The target is a DUF3224 domain-containing protein from Glaciecola sp.

Target sequence: MNEFTITGWDESTHKEQDNIKLSHASVTQSYVGILEGAAEISYQMVYTDKTKASYIGTERFEGTIDGRVGSVMFVHRGTYANGKVTSNFEVVPDTGTGELKGILGKGKFASGESQSVSYTFDYDL

Starting nanobody, numbered sequentially along the chain: QVQLQESGGGLVQPGGSLRLSCAASGRDSKIKLAGWFRQAPGKGREFVASIALYSDDTDYTDSVKGRFTISRDNAKNTMYLQMNNLKPEDTATYYCARGLTEYLGGVPALYAHWGQGTQVTVSS

This is the structural model for those sequences.
Amino acid sequence: MNEFTITGWDESTHKEQDNIKLSHASVTQSYVGILEGAAEISYQMVYTDKTKASYIGTERFEGTIDGRVGSVMFVHRGTYANGKVTSNFEVVPDTGTGELKGILGKGKFASGESQSVSYTFDYDL
Amino acid sequence: QVQLQESGGGLVQPGGSLRLSCAASGRDSKIKLAGWFRQAPGKGREFVASIALYSDDTDYTDSVKGRFTISRDNAKNTMYLQMNNLKPEDTATYYCARGLTEYLGGVPALYAHWGQGTQVTVSS
Repeated sequence: MNEFTITGWDESTHKEQDNIKLSHASVTQSYVGILEGAAEISYQMVYTDKTKASYIGTERFEGTIDGRVGSVMFVHRGTYANGKVTSNFEVVPDTGTGELKGILGKGKFASGESQSVSYTFDYDL
Repeated sequence: QVQLQESGGGLVQPGGSLRLSCAASGRDSKIKLAGWFRQAPGKGREFVASIALYSDDTDYTDSVKGRFTISRDNAKNTMYLQMNNLKPEDTATYYCARGLTEYLGGVPALYAHWGQGTQVTVSS
């Protein structure tokens, strides 16, 4: 079962004009499954109304991937629409450390009906 | 920290009305949103409605628009869900929750505090 739980979300508005809001979110989350460990994420969020947002982000993950110990950076791109978040993320090349040195990969997640979020991650090492 | 308690559930005939209340105790300065979710047997928690605590902007799932109204009373630290024209499909346990984001009300993963639930049954 590949899931993460958001353990912290600290968001502050940078600018809001004409019902368009730019904010920054500092986020922590915890992974189980292929990824086991914790991450810190920085999102830049653009809200175009109450029901839609677009965002990009960078993530620093520390833990294990299929039992290999290390850390790695991801970049994220996603949207919120129709009450759901969908997101793609991928490894930033050359950011794997320890047993993750040289890792490349891509993943996805979408929000569901639970407090945990399911994800996929396909990688090469 | 924050504790939430729902009340106002019960048994009602189709077409009837109920008003749910969610009283909060404690505080968490990171809370920006209040919301209601519901869970029918064998299903996950479905978003119903949310209200942004700074702007009072509201959002509703499509199946309840025009029938349900979310509101709050800051002096009593209490949130309400007025449910009119109830249908059997509205039968569920209703949970109030407090969220960390202002506008992402449909995402359960972004709610930090949850109540214990109150049962609403709509039956002939």

Every structure and binding outcome here is a computed prediction, not a measurement.

How should the Gly106Gln variant rank against the starting nanobody, our first template? Above it, in predicted binding. Gly106, in the binder's CDR3 loop, makes a backbone hydrogen bond to the target's Tyr80. Glutamine gives that up and lays its side chain against the target's Thr51. Elsewhere, the binder's Leu100 moves from target Trp9 to Ile6, and its Tyr103 gains contacts with target Glu11 and Thr13, while a few others lapse. The benefit may therefore come from a resettled loop as much as from the added side chain. This variant becomes the template.

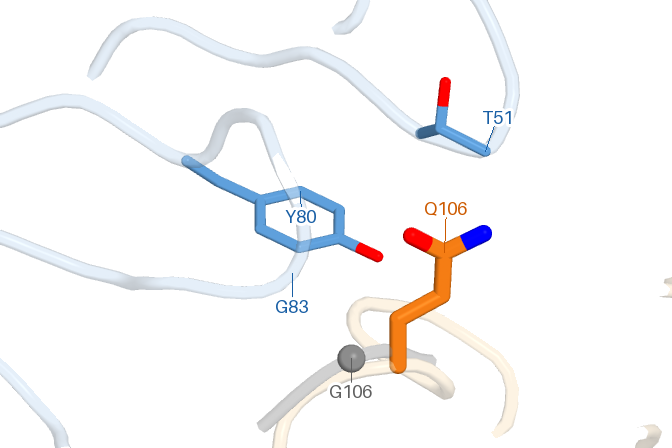
Binder Gly106Gln with target Thr51, Tyr80 and Gly83, showing the old side chain in gray, the new one in orange and the target's residues in blue. Only one of the repeated predictions is pictured each time, with dashes for its possible hydrogen bonds; the discussion ignores those that don't recur across predictions.

Is Lys32Tyr/Leu110Val/Tyr111Phe predicted to bind more strongly? No, it appears to bind far more weakly. The binder's Lys32, in CDR1, forms a salt bridge with the target's Asp10, whereas uncharged tyrosine finds no lasting partner. In CDR3, Leu110 rests on the target's Ile6 and Trp9, which the shorter valine hardly reaches. Phe111 keeps the backbone hydrogen bond to target Gln115. Either the lost charge pair or the looser hydrophobic fit could be responsible, and the template stays.

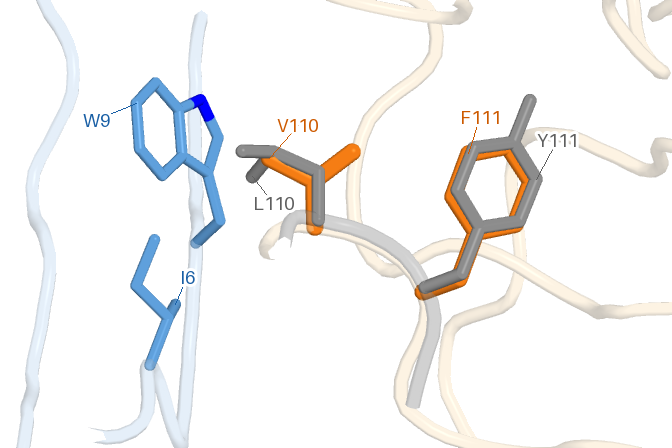
Binder Leu110Val/Tyr111Phe with target Ile6 and Trp9.

Does Lys30Arg/Tyr103Glu/Pro108Ile retain less affinity than the template? No, it is predicted to hold more. In CDR1, Arg30 keeps lysine's hydrogen bond to the backbone of target Thr7 and also leans against that residue. In CDR3, Glu103 stays against the target's Glu11 and Tyr47, trading a hydrogen bond to Thr13 for a salt bridge with Lys21. Ile108 covers target Glu113 and Ser114, as proline did. The binder's Lys32 also gains a hydrogen bond to the backbone of target Trp9. The credit cannot be divided, and all three mutations join the template.

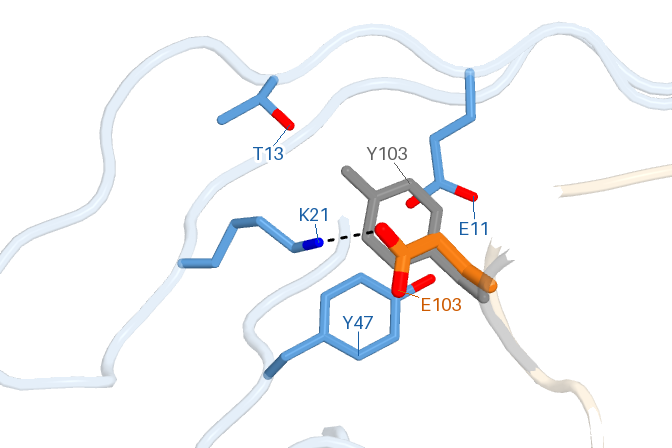
Binder Tyr103Glu with target Glu11, Thr13, Lys21 and Tyr47.

Where does Leu104Ile/Gln106Leu/Val107Ala rank? Below the template, by prediction. Within CDR3, Ile104 keeps leucine's contacts with the target's Trp9 and Tyr80 and adds Tyr47. Leu106 sits more firmly on target Thr51 than glutamine does and makes a backbone hydrogen bond to Tyr80. However, Val107 nestles against the target's Tyr80, Lys84 and Val85, and alanine only skims that patch. Removing two methyl groups there plausibly outweighs the gains, though this trial does not isolate the effect.

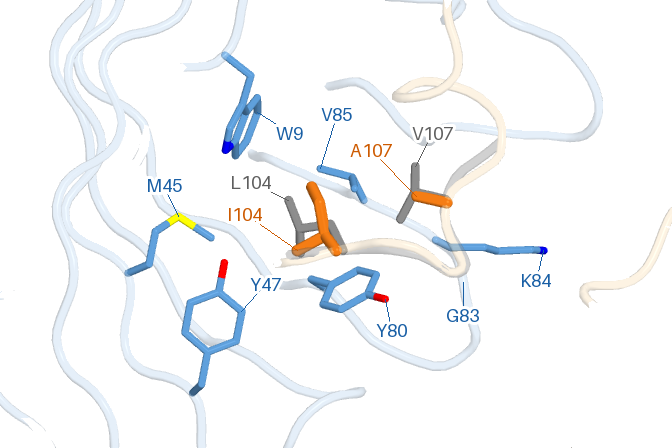
Binder Leu104Ile/Val107Ala with target residues including Trp9, Tyr47, Tyr80 and Val85.

Is Val107Ile/Leu110Phe expected to bind more tightly? No, the predicted binding is much weaker. Ile107 still meets the target's Tyr80 and Val85, though no longer Lys84, and Phe110 lies on the target's Ile6 and Trp9, just as leucine does. These similar contacts do not explain so large a drop. One possibility is that the rigid ring fits poorly in a space suited to leucine.

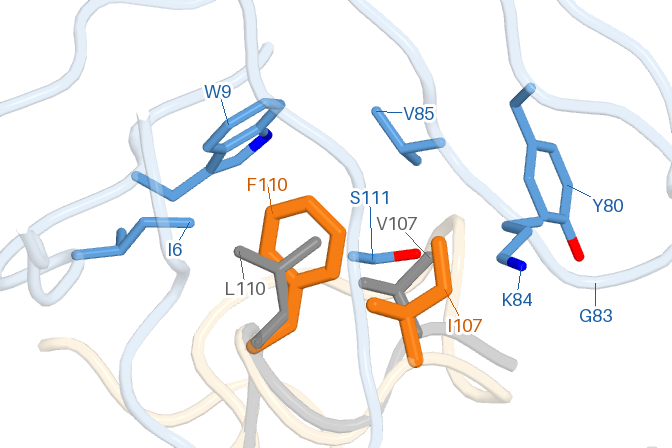
Binder Val107Ile/Leu110Phe with target residues including Ile6, Trp9, Tyr80 and Val85.

Does Arg30Tyr give up affinity? Yes, it is predicted to retain far less. The binder's Arg30 lies against target Thr7 and hydrogen-bonds to its backbone, while tyrosine makes no sustained contact. The nearby binder residue Lys32 also loses both its hydrogen bond to target Trp9 and its salt bridge with Asp10, and a few new CDR3 contacts fail to compensate. A long, flexible, positive side chain at position 30 seems to help hold CDR1 along this target strand.

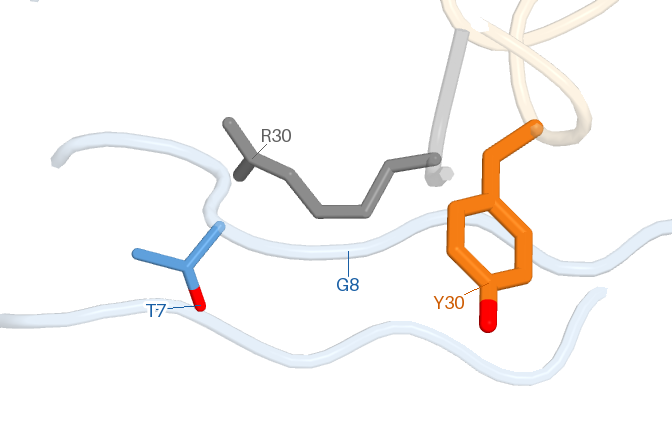
Binder Arg30Tyr with target Thr7 and Gly8.

How does Thr101Ser/Gly105Tyr compare with the template? It ranks higher in predicted binding. In CDR3, serine preserves threonine's contact with the target's Trp9. Gly105 only grazes target Tyr80, but tyrosine reaches Lys50, whose long hydrocarbon stem suits an aromatic ring. The binder's Asp59 gains a salt bridge with that same lysine, and its Gln106 gains a hydrogen bond to target Tyr80. Some contacts go, including the salt bridge from binder Glu103 to target Lys21. Tyrosine makes the more visible change, but the gain belongs to the pair, and both enter the template.

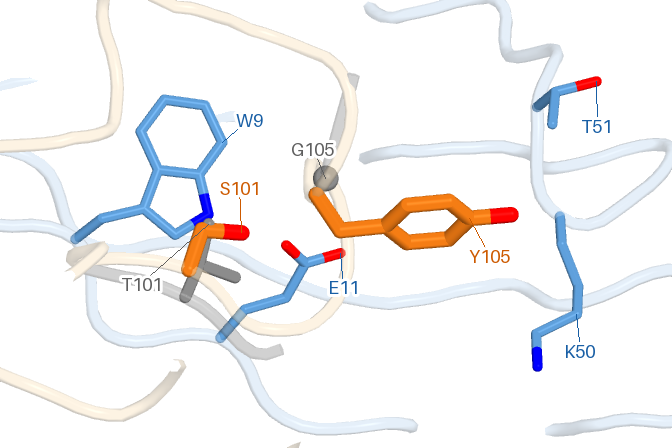
Binder Thr101Ser/Gly105Tyr with target Trp9, Glu11, Lys50 and Thr51.

Is Val107Leu predicted to strengthen binding? No, it appears comparable. The binder's valine contacts target Tyr80 and Val85, whereas leucine shifts to Lys84 and Val85, and the neighboring Gln106 loses its hydrogen bond to target Tyr80. This patch apparently accepts a somewhat longer aliphatic side chain without rewarding it. The template keeps valine.

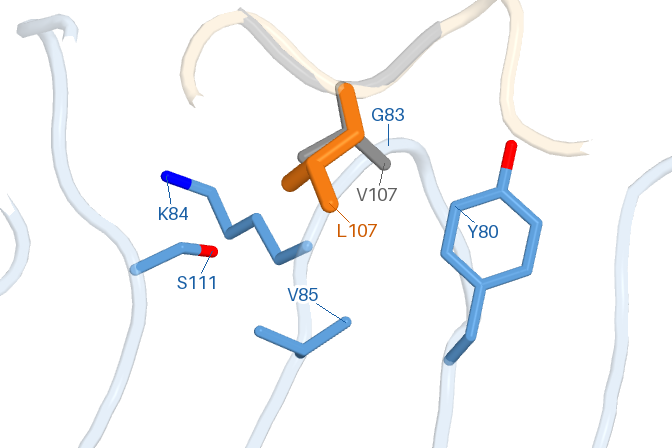
Binder Val107Leu with target residues including Tyr80, Lys84 and Val85.

Does Leu100Phe hold less affinity than the template? Yes, it is expected to hold less. In CDR3, Leu100 contacts the target's Ile6, and phenylalanine spreads over Ile6, Thr7 and Trp9. Meanwhile, the binder's Lys32 loses its hydrogen bond to the backbone of target Trp9. The larger ring may crowd the strand where CDR1 attaches, so touching more of the target need not help.

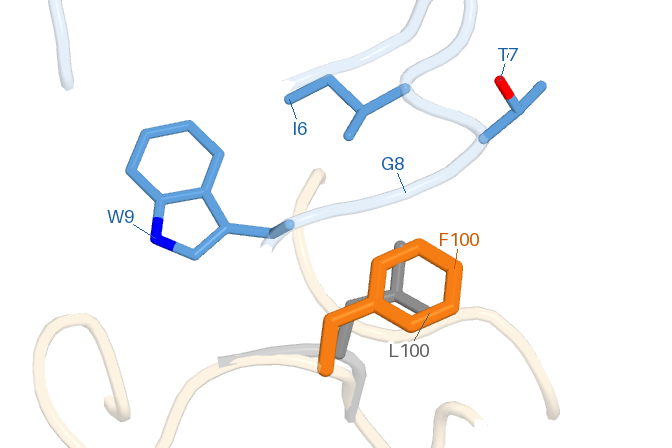
Binder Leu100Phe with target Ile6, Thr7, Gly8 and Trp9.

Where should Thr58Val be placed? Level with the template in predicted binding. Thr58, in the binder's CDR2, only brushes the target's Lys50, and valine makes no persistent contact. Exchanging a hydroxyl for a methyl group probably matters little at the fringe of the interface, and the mutation is not kept.

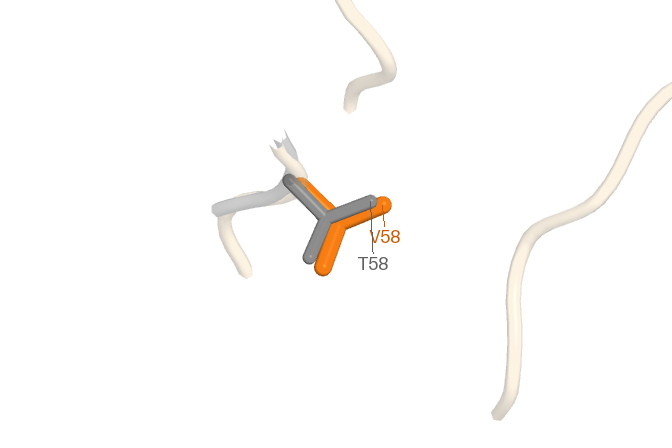
Binder Thr58Val, with no target residue close enough to be drawn.

Is Arg30Glu/Tyr105Asp/Ala112Ser predicted to bind more strongly? No, it comes out far weaker. Glutamate at binder position 30 cannot donate arginine's hydrogen bond to the backbone of target Thr7, and it merely grazes Gly8 and Trp9. Asp105 loses tyrosine's contact with target Lys50, while Ser112, like alanine, hardly meets target Gln115. The salt bridges from binder Lys32 to target Asp10 and from binder Asp59 to target Lys50 both vanish, as does a backbone hydrogen bond from framework Arg45 to target Glu113. The damage appears spread across the interface.

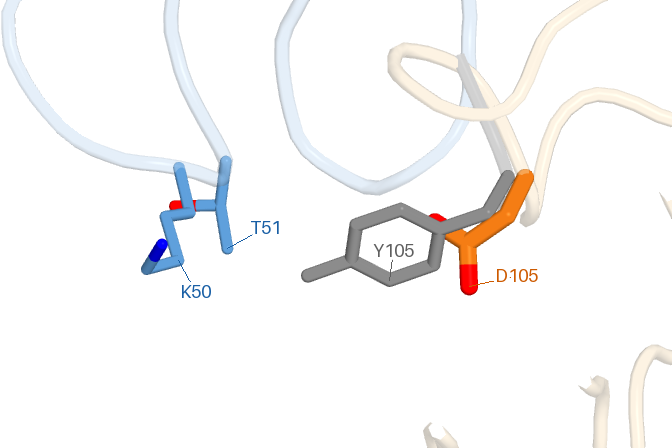
Binder Tyr105Asp with target Lys50 and Thr51.

Does Asp57Val/Tyr105Val/Tyr111Arg retain less affinity? Yes, far less by prediction, and the variant cannot be placed reliably on the target. In the template, CDR2's Asp57 forms a salt bridge with target Lys50, Tyr105 rests on that lysine, and Tyr111 lightly touches target Gln115. Removing two of the lysine's partners at once could be costly, but without a trustworthy structure this remains a guess.

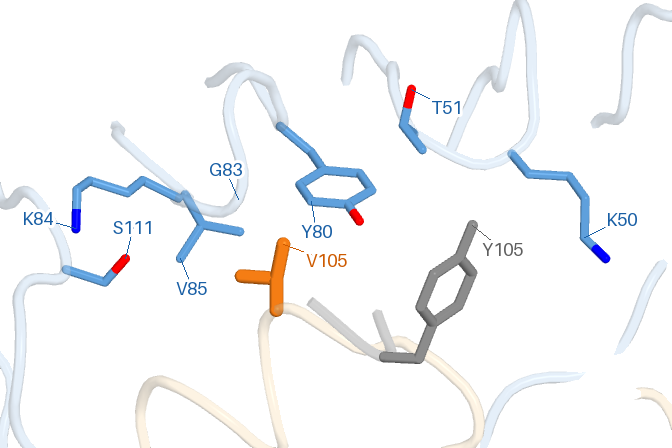
Binder Tyr105Val, with the variant laid onto the template's pose, near target residues including Lys50, Thr51 and Tyr80.

How does Asp59Tyr/Leu100Arg rank? Far below the template in predicted binding. Tyrosine at CDR2 position 59 replaces the salt bridge to target Lys50 with a glancing contact. Arg100 leaves the target's Ile6 to stretch along Thr7, Gly8 and Trp9, hydrogen-bonding to the Thr7 backbone. The binder's Lys32 loses its bonds to both Trp9 and Asp10 of the target, even as binder Glu103 regains target Lys21. As with phenylalanine, a larger residue at 100 may disturb CDR1, here also bringing a positive charge toward the binder's Arg30 and Lys32.

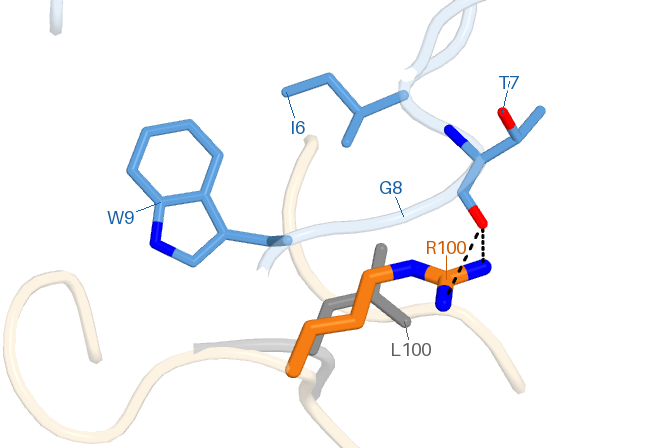
Binder Leu100Arg with target Ile6, Thr7, Gly8 and Trp9.

Is Ala112Val expected to improve binding? No, it appears about equal. Ala112, near the end of CDR3, just reaches the target's Gln115. Valine adds a faint touch on target Ile6, and the binder's Leu100 picks up target Gly8. These additions seem too marginal to matter, so the template keeps alanine.

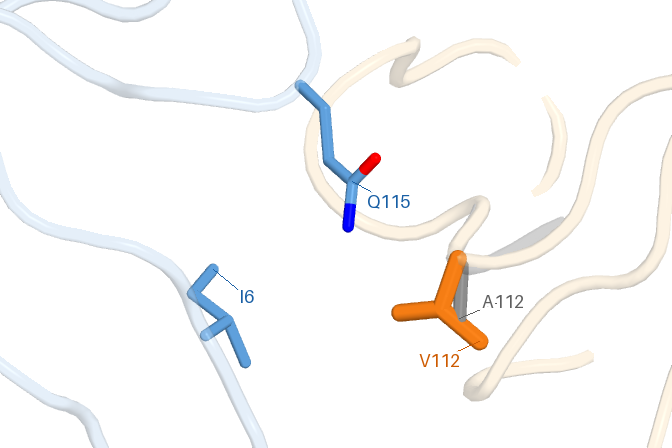
Binder Ala112Val with target Ile6 and Gln115.

Does Asp59Thr lose affinity? No, it is predicted to retain about the same. Threonine drops the binder's salt bridge from position 59 to target Lys50, and binder Tyr105 loses its contact with the lysine too. Neither interaction seems essential, perhaps because binder Asp57 still pairs with that charge. This also points to Leu100Arg as the likelier source of trouble in Asp59Tyr/Leu100Arg, although tyrosine at 59 is never tried alone. The template is unchanged.

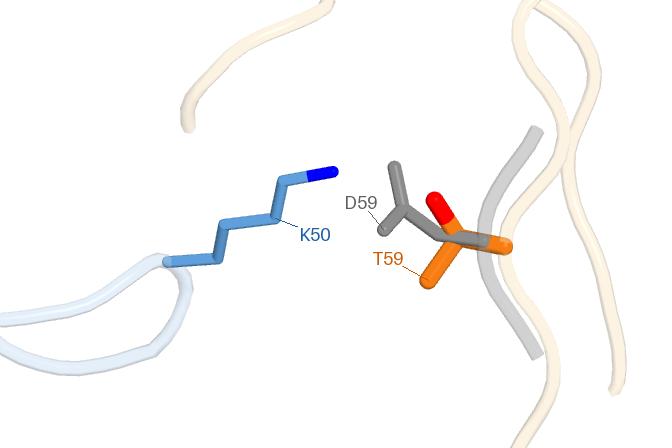
Binder Asp59Thr with target Lys50.

Where does Ser101Ala/Ala109Tyr/Tyr111Phe rank? Below the template, according to the prediction. In CDR3, Ala101 maintains serine's contact with target Trp9, and Phe111 stays only lightly against target Gln115. Ala109 skirts a group of target residues, and tyrosine presses into them, meeting Ile6, Val85, Ser111, Gln115 and Val117. The binder's Gln106 and Val107 gain contacts as well. This richer interface leaves the decline unexplained, although a tight fit for the ring or the lost hydroxyls at 101 and 111 could contribute.

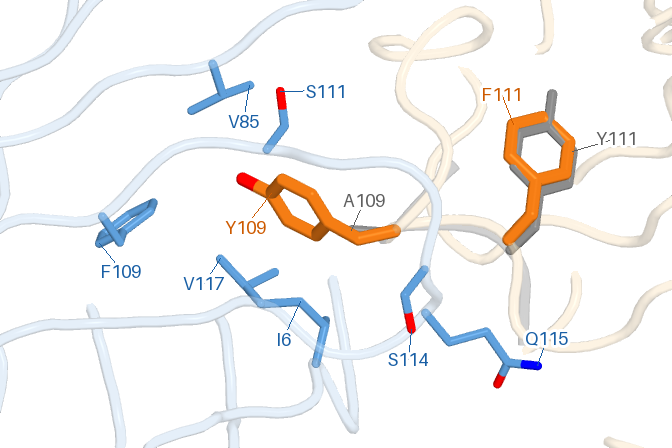
Binder Ala109Tyr/Tyr111Phe with target residues including Ile6, Val85, Ser111, Gln115 and Val117.

Is Tyr105Asp on its own predicted to bind more strongly? No, it appears to bind more weakly. Aspartate might seem a natural partner for the target's Lys50, but it forms no salt bridge and only brushes Tyr80. The binder's Gln106 also loses its contact with target Thr51 and its hydrogen bond to Tyr80. Since Asp59Thr sheds the contact between Tyr105 and the lysine at no apparent cost, the ring may matter more for supporting this stretch of CDR3.

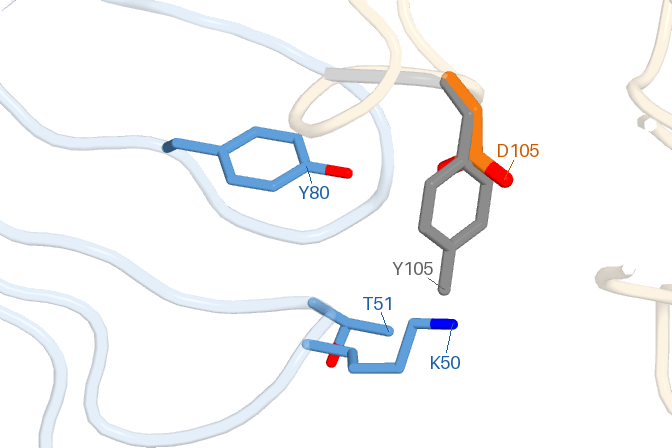
Binder Tyr105Asp with target Lys50, Thr51 and Tyr80.

The best design overall carries Lys30Arg/Thr101Ser/Tyr103Glu/Gly105Tyr/Gly106Gln/Pro108Ile. It is predicted to bind far better than the starting nanobody, and its interface is modelled with confidence.

Final sequence: QVQLQESGGGLVQPGGSLRLSCAASGRDSRIKLAGWFRQAPGKGREFVASIALYSDDTDYTDSVKGRFTISRDNAKNTMYLQMNNLKPEDTATYYCARGLSEELYQVIALYAHWGQGTQVTVSS

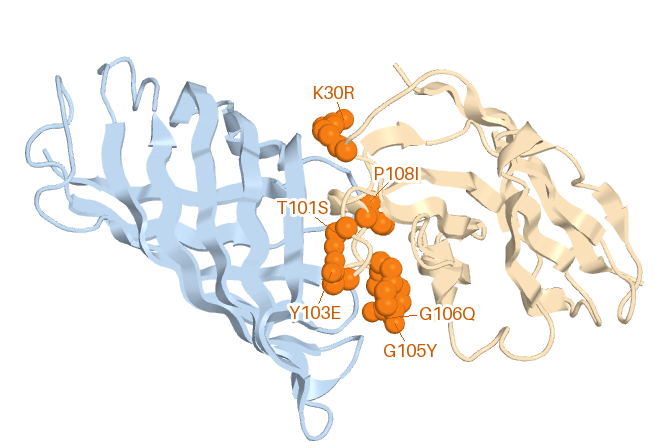
The whole final complex, with the target in pale blue, the binder in pale orange and the side chains that differ from the start as orange spheres.

The predictions favor a binder that holds the target's strand from Thr7 to Asp10 with long, positive CDR1 side chains. Arg30 bonds to the backbone of target Thr7, while Lys32 bonds to the backbone of target Trp9 and pairs with Asp10. Every variant that breaks this salt bridge has much weaker predicted binding.

In CDR3, they favor medium-sized aliphatic residues. Leucines at 100 and 110 cover the target's Ile6 and Trp9, Leu104 lies against its Trp9, Tyr47 and Tyr80, and valine or leucine at 107 meets its Val85. Tyr105 and Gln106 take the place of glycines and reach toward the target's Lys50, Thr51 and Tyr80. Ser101, Glu103 and Ile108 also line the interface, though their individual worth is untested, and Glu103 sits close to the like charge of target Glu11. In CDR2, Asp57 pairs with target Lys50, while a second acid at 59 appears optional, and positions 58 and 112 tolerate valine.

The clearest things to avoid, by prediction, are tyrosine at binder position 30, phenylalanine at 100 and aspartate at 105. Combined mutations also cast suspicion on removing the positive charge at 30 or 32, arginine at 100, alanine at 107, tyrosine at 109, and either valine or phenylalanine at 110. On this target, the predictions do not reward extra contacts that come at the expense of the CDR1 anchor.